The chemical problem at this site was how to cover a surface where aliphatic side chains and prolines lie among charged groups and the polar backbone of a β-strand. A binder has to bury the former without leaving the latter short of water or partners. The site spanned a helix, neighbouring strands and a loop in the ubiquitin-like domain of plant intracellular Ras-group-related LRR protein 8 from rice (Oryza sativa subsp. japonica).

The target sequence was: PTITVQVKFGGRTIPVEVPAAATAADLKRLLQPLTNVLPRGQRLICKGKVLADAASLSSMQVVNGSKVMLMASQGLH

The starting binder, a nanobody (VHH), was: QLQLVESGGGLVQAGGSMRLSCAASRNIESMHLGWHRQAPGKQRELVAKILLKYPSYADSVKGRFTISRDNTKNTVYLQMNSLKVEDTAVYYCAALEMTESEPYWGQGTQVTVSS

Predicted complex (target, then binder):
Amino acid sequence: PTITVQVKFGGRTIPVEVPAAATAADLKRLLQPLTNVLPRGQRLICKGKVLADAASLSSMQVVNGSKVMLMASQGLH
Amino acid sequence: QLQLVESGGGLVQAGGSMRLSCAASRNIESMHLGWHRQAPGKQRELVAKILLKYPSYADSVKGRFTISRDNTKNTVYLQMNSLKVEDTAVYYCAALEMTESEPYWGQGTQVTVSS
């Protein structure tokens, strides 16, 4: 089973299908080809909290339809 | 443009095992990968899929089939155990980029399970 996360990046909203059991690191790997930002340059934020790589999305209350902000760091365009 | 080439099919007795391989022409790490099958006169059906390390299976094959991947070889596998005559089909590898609505398909490999 999967959930769809609404990732906000710049002015874009990118719907990302991700396994329900996935971690933030997993989501970053899926976002790399969609954003051209390496996972180590990604900071994911949901409801004001930064998602640690090892944290499951569910433990951070990321569910189907959740909005997650992607902030890109230097040199990774 | 992605090329997918299945291999490993053939004839096997019921109760036997077989491993299918699907070699991709480029990196498939972030793609939704799957195996489908089509028996004569039937519609193509999903057998197994995997995204990253997270597999999912059709009910008819749970506990008997295992999908896996080796990203260093751009290859996805289907290990089929406890084969039944009803598993006889052409097996197709599929890969879907998240930005696309239609998967890339291989040309298929025949699996025939004799009683």
């Amino acid at each position: 089973p999967t959930i769809t996360v609404q990732v906000k990046f710049g002015g874009r909203t990118i719907p990302v299908e991700v396994p329900a059991a996935a971690t933030a690191a997993d989501l970053k790997r899926l976002l790399q080809p969609l954003t051209n930002v390496l996972p180590r340059g990604q900071r994911l934020i949901c409801k004001g909290k930064v998602l640690a790589d090892a944290a499951s999305l569910s433990s951070m209350q990321v569910v189907n339809g959740s909005k997650v902000m992607l902030m890109a760091s230097q040199g990774l365009h | 443009q992605l090329q997918l080439v299945e291999s490993g099919g053939g004839l096997v007795q019921a109760g036997g095992s077989m491993r299918l391989s699907c070699a991709a022409s480029r990196n498939i790490e972030s793609m939704h990968l799957g195996w489908h099958r089509q028996a004569p006169g039937k519609q193509r059906e999903l057998v197994a899929k995997i995204l990253l390390k997270y597999p999912s299976y059709a009910d008819s094959v749970k506990g008997r089939f295992t999908i896996s991947r080796d990203n260093t070889k751009n290859t996805v596998y289907l290990q089929m155990n406890s084969l039944k005559v009803e598993d006889t089909a052409v097996y197709y590898c599929a890969a879907l980029e998240m930005t696309e609505s239609e998967p890339y398909w291989g040309q298929g490999t025949q699996v025939t399970v004799s009683s």

All structures and outcomes here are computed predictions, untested by experiment. Residues are numbered sequentially along each chain, without an antibody scheme. Each variant was made from and compared with the parent sequence, the best design up to that point.

In the starting model, CDR2 placed Leu51, Leu52 and Tyr54 over the target's helix and the segment leading into it. Ser30 of CDR1 rested on target Pro33, and Met98 of CDR3 on target Val16 and Leu30.

Leu51Arg, in CDR2, gave much lower predicted affinity. The leucine had bridged target Pro19 on the strand and Leu30 on the helix, and with arginine the binder could not be placed reliably. Forcing a charge between these nonpolar residues was probably costly.

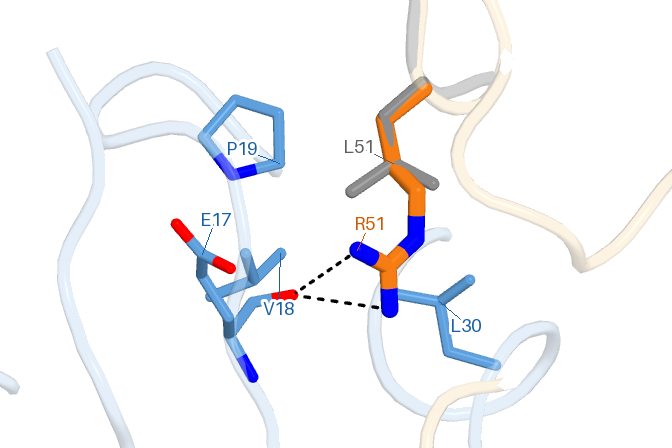
Leu51Arg is shown near target Pro19 and Leu30, with the old side chain gray, the new one orange and target residues blue. Throughout, dashed lines are the polar contacts of just the one model drawn; the discussion ignores those that don't recur across predictions.

Ser30Asp/Leu52Ile, spanning CDR1 and CDR2, also lowered predicted affinity sharply. Ser30 had touched target Pro33, while Leu52 lay against target Asp26 and Leu30; the variant had no well-defined binding mode. A carboxylate beside proline or a β-branched side chain against the helix might each fit poorly, but their effects could not be separated.

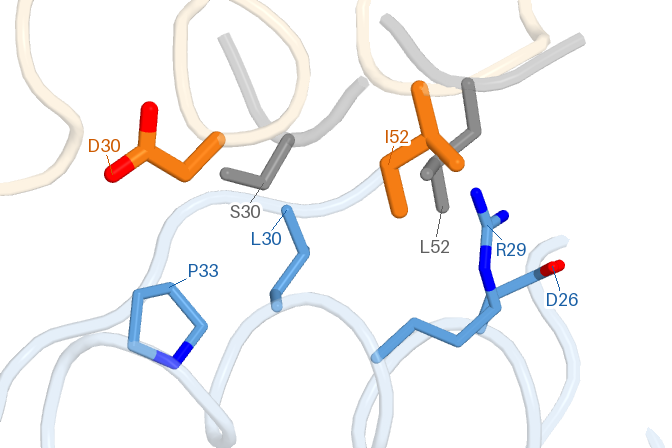
Ser30Asp/Leu52Ile is shown with target Asp26, Arg29, Leu30 and Pro33.

With Leu51Gly, predicted affinity was far lower. Glycine removed the side chain that had spanned target Pro19 and Leu30, and the docking became uncertain. Since no charge was introduced, lost nonpolar contact was a likely cause, perhaps compounded by a looser CDR2 backbone.

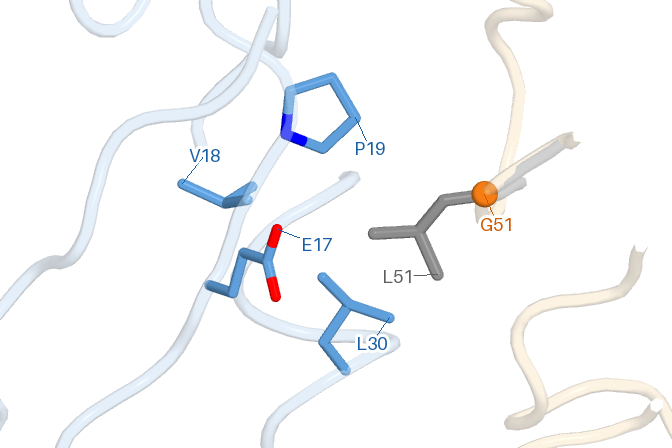
Leu51Gly is overlaid on the parent pose beside target Pro19 and Leu30.

Tyr54Arg, further along CDR2, brought a large drop in predicted affinity. The tyrosine had covered target Pro19, Ala21 and Ala22 and hydrogen-bonded to Asp26. Arginine could in principle pair with that aspartate, but no dependable complex emerged, suggesting that a flexible cation could not stand in for the ring.

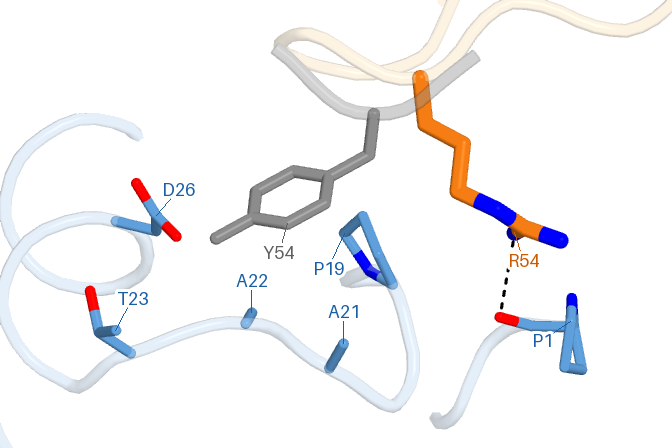
Tyr54Arg is shown with target Pro19, Ala21, Ala22 and Asp26.

Predicted affinity was lower for Tyr54Asn too. Its contacts could not be assigned with confidence. Asparagine can form hydrogen bonds, but it was presumably too short to cover target Pro19 and the loop alanines while reaching Asp26, as tyrosine had.

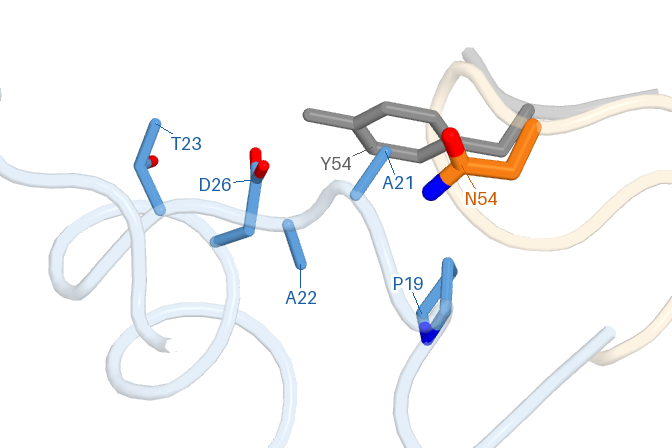
Tyr54Asn is superimposed on the parent pose near target Pro19, Ala21, Ala22 and Asp26.

Leu52Arg left predicted affinity much lower. The leucine's contacts with target Asp26 and Leu30 gave way to an unresolved arrangement. A nearby aspartate can make arginine look attractive, but this position probably served to cover nonpolar helix surface, and target Arg29 may have repelled the added charge.

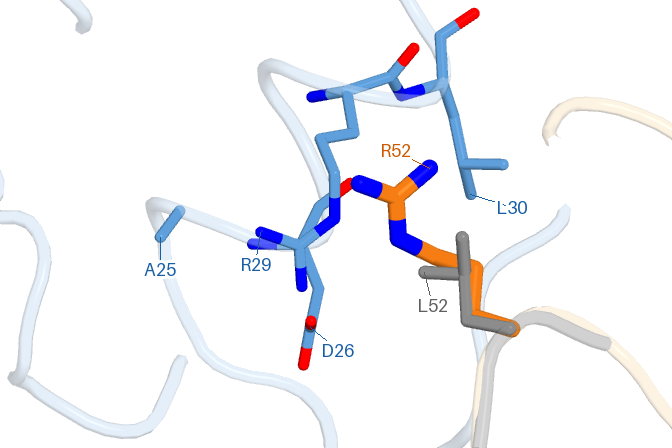
Leu52Arg is laid onto the parent pose beside target Ala25, Asp26, Arg29 and Leu30.

For Leu51Ala, predicted affinity was again far lower, and the binder found no convincing orientation. A methyl group was apparently too small to span target Pro19 and Leu30. Because alanine lacks the flexibility of glycine, this strengthened the case that the position needed hydrophobic bulk.

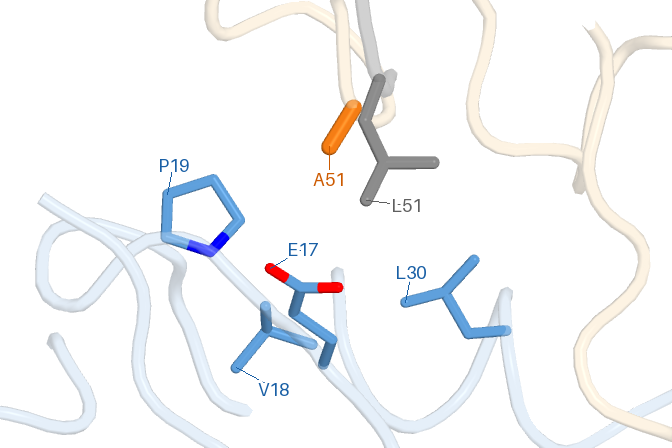
Leu51Ala is shown with target Glu17, Val18, Pro19 and Leu30.

Lys53Tyr, also in CDR2, lowered predicted affinity. The lysine had only grazed target Asp26, and the variant's placement was uncertain, so direct contacts explained little. Loss of a longer-range attraction to the aspartate was one possibility.

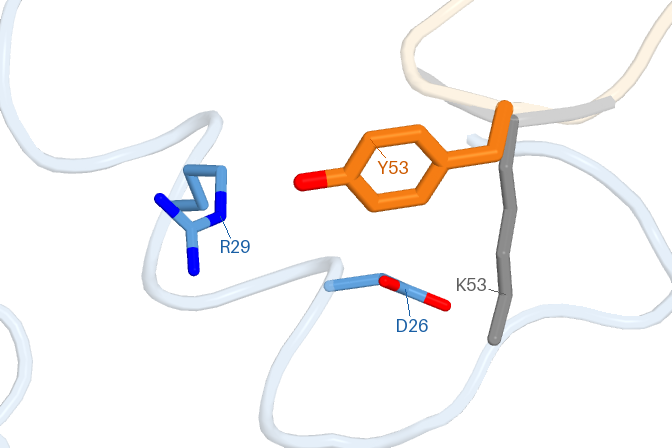
Lys53Tyr is shown near target Asp26 and Arg29.

Tyr54Trp came out lower in predicted affinity, with no trustworthy geometry for the complex. Aromatic character alone seemed insufficient over target Pro19, Ala21 and Ala22. The indole is broader than a phenol and lacks the hydroxyl that tyrosine could offer to target Asp26.

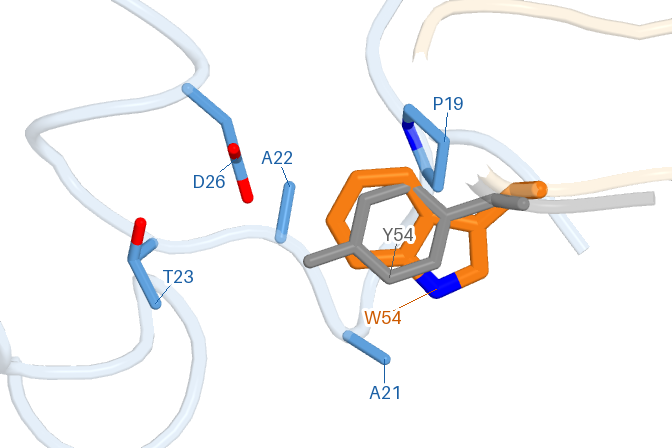
Tyr54Trp is shown against target Pro19, Ala21, Ala22 and Asp26.

His32Trp, in CDR1, gave higher predicted affinity and became the parent sequence. Histidine had scarcely reached target Glu17, whereas tryptophan lay against both Glu17 and Thr2. The larger ring probably closed a gap over the strands, where even a glutamate offers methylene groups for packing.

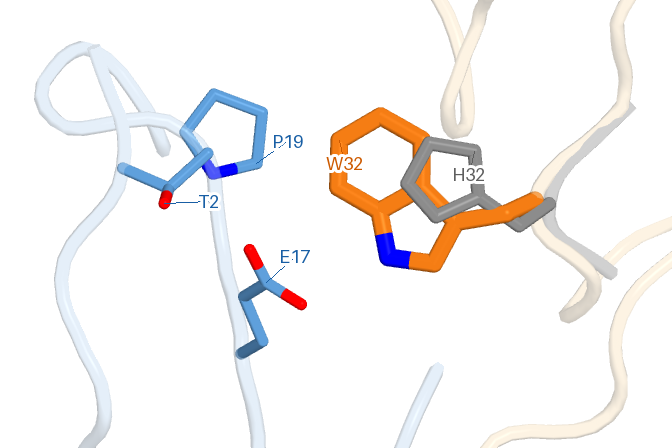
His32Trp is shown with target Thr2, Glu17 and Pro19.

Met98Pro, in CDR3, had lower predicted affinity than this new parent. There, methionine had reached target Val16, Glu17, Leu30 and Leu34; proline only brushed Pro15, Val16 and Glu17. Binder Trp32 gained contact with target Pro19, but that apparently did not offset the lost packing. Proline also constrains the backbone and has no amide hydrogen to offer a neighbouring strand.

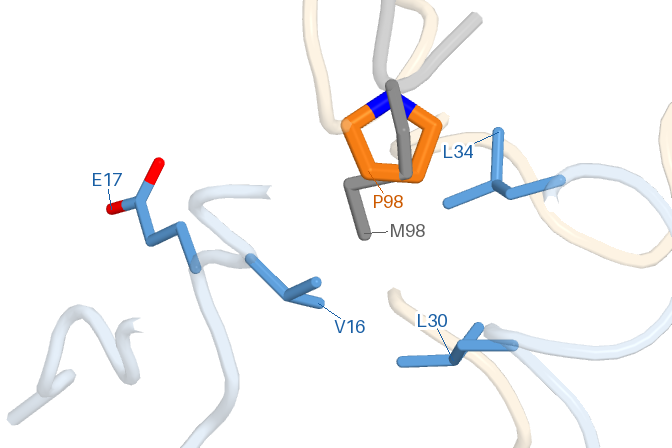
Met98Pro is shown with target Val16, Glu17, Leu30 and Leu34.

Leu51Ile left predicted affinity essentially unchanged and was not carried forward. Isoleucine met target Pro19 and Leu30 just as leucine had, and binder Trp32 picked up contact with that proline. Branching therefore seemed to matter less here than aliphatic volume.

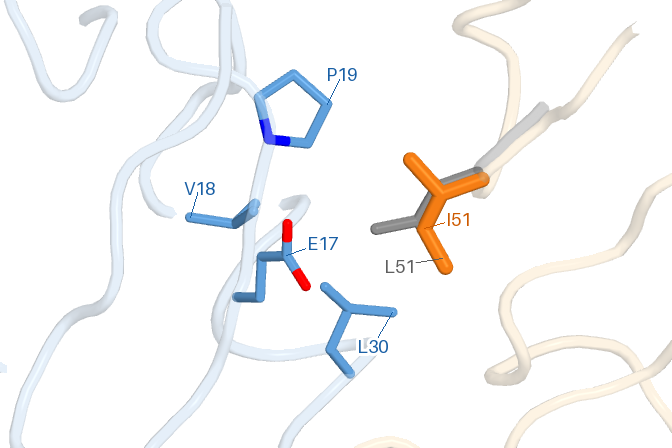
Leu51Ile is shown beside target Pro19 and Leu30.

With Ser30Leu in CDR1, predicted affinity was much higher, and the replacement joined Trp32 in the parent sequence. Serine had touched target Pro33 and hydrogen-bonded to the backbone of Arg29. Leucine gave up that bond and spread across target Arg29, Leu30 and Pro33. Meanwhile, binder Trp32 gained a hydrogen bond to the backbone of target Glu17 and contacts with Val18 and Pro19. The benefit may thus have come both from burying more of the helix and from seating CDR1 better on the strand.

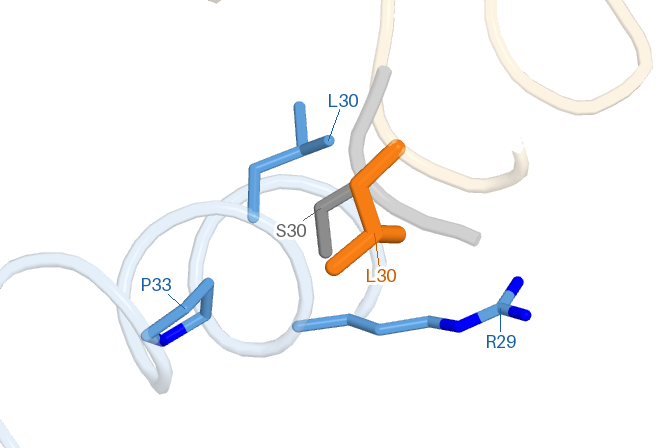
Ser30Leu is shown against target Arg29, Leu30 and Pro33.

Leu96Arg, in CDR3, made no appreciable difference to predicted affinity, so the parent kept leucine. That leucine had no persistent target contact, while arginine formed a salt bridge with target Glu17. An exposed ion pair often barely repays the cost of shedding water, which may be why this one brought no advantage.

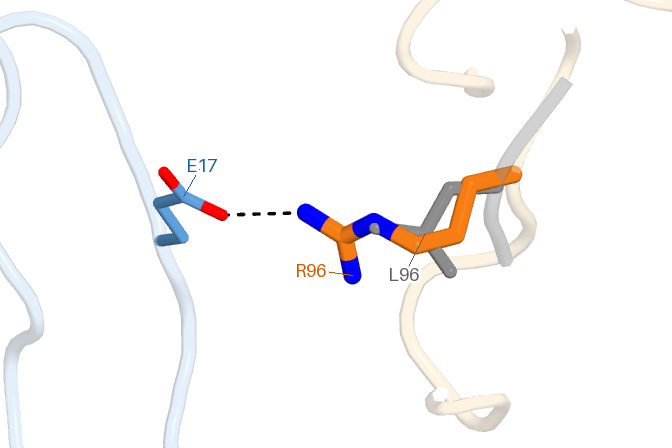
Leu96Arg is shown with target Glu17.

Met98Val/Thr99Ser raised predicted affinity, and both CDR3 replacements entered the parent sequence. Methionine, which by then lay only against target Leu30, gave way to a valine that rested on target Val16 and made a main-chain hydrogen bond with the backbone of Glu17. Ser99 kept threonine's contact with target Leu34, while binder Trp32 lost touch with target Thr2. Valine's preference for an extended backbone may have favored pairing with the strand, but neither replacement was tested alone.

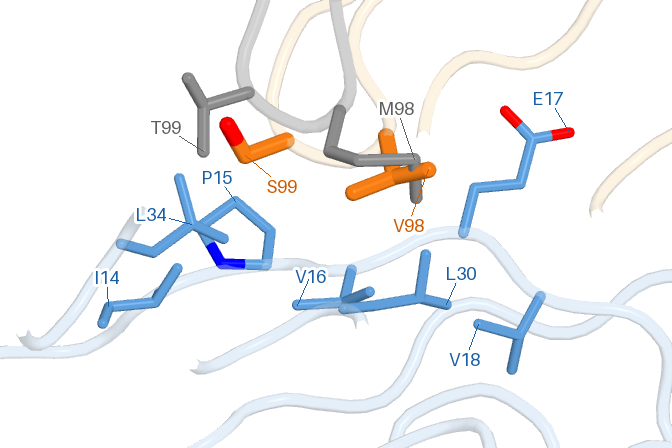
Met98Val/Thr99Ser is shown with target Val16, Glu17, Leu30 and Leu34.

Predicted affinity fell with Leu30Tyr in the binder's CDR1. Tyrosine retained the contacts with target Arg29 and Leu30 but lost Pro33, while binder Trp32 regained target Thr2. The flat ring probably followed the helix surface less closely than leucine, which stayed in the parent.

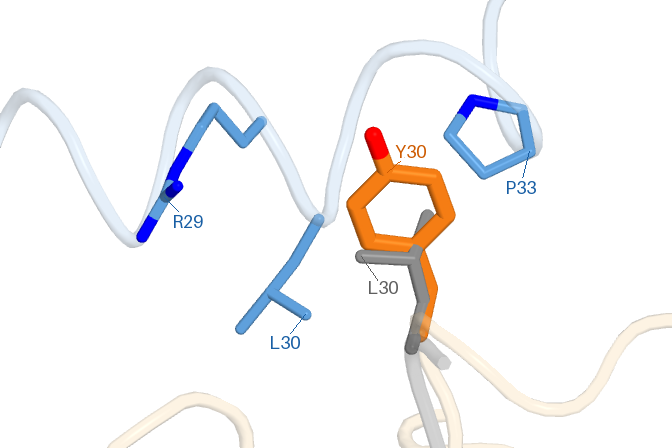
Leu30Tyr is shown against target Arg29, Leu30 and Pro33.

Trp32Tyr/Ser56Asp, in CDR1 and CDR2, gave much lower predicted affinity. Tyrosine touched target Thr2 and Glu17 but lacked tryptophan's hydrogen bond to the Glu17 backbone and its contacts with Val18 and Pro19. Asp56 just skimmed target Pro1, where serine had made no lasting contact. Binder Leu30 also lost target Arg29, and Val98 lost its backbone bond to target Glu17. Removing the indole plausibly loosened the wider interface, although a contribution from the aspartate could not be excluded.

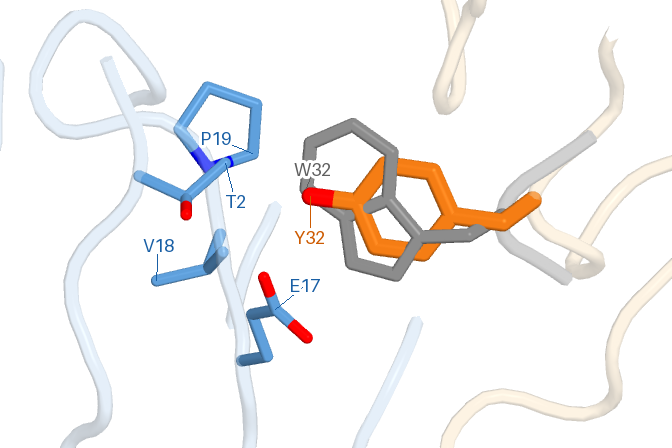
Trp32Tyr is shown with target Thr2, Glu17, Val18 and Pro19.

The best design overall carried Ser30Leu/His32Trp/Met98Val/Thr99Ser, with a confidently modelled interface and much higher predicted affinity than the start. Its sequence was: QLQLVESGGGLVQAGGSMRLSCAASRNIELMWLGWHRQAPGKQRELVAKILLKYPSYADSVKGRFTISRDNTKNTVYLQMNSLKVEDTAVYYCAALEVSESEPYWGQGTQVTVSS

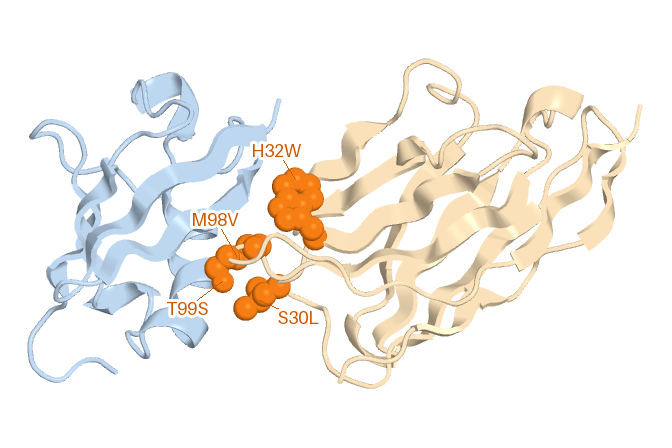
The whole final complex is shown with the target pale blue, the binder pale orange and the side chains that differ from the start as orange spheres.

Taken together, the predictions favored a binder that covered the helix and adjoining strand with well-fitted nonpolar side chains while hydrogen-bonding to the backbone of target Glu17. In CDR2, that meant leucine or isoleucine at 51 between target Pro19 and Leu30, leucine at 52 against the helix, and tyrosine at 54 to cover the loop and bond to target Asp26. In CDR1, they favored leucine at 30 on the helix and tryptophan at 32 on the strand; in CDR3, Val98 and Ser99 as a pair. The final model also linked binder Glu29 to target Arg29 by a salt bridge and binder Lys49 to target Thr2 by a hydrogen bond, though neither position was varied.

The predictions disfavored arginine at binder positions 51, 52 and 54, very small residues at 51, asparagine or tryptophan at 54, tyrosine at 30 or 53, and proline at 98. Despite the target's acidic residues, no added arginine raised predicted affinity, so shape and nonpolar coverage appeared to be better guides here than charge pairing.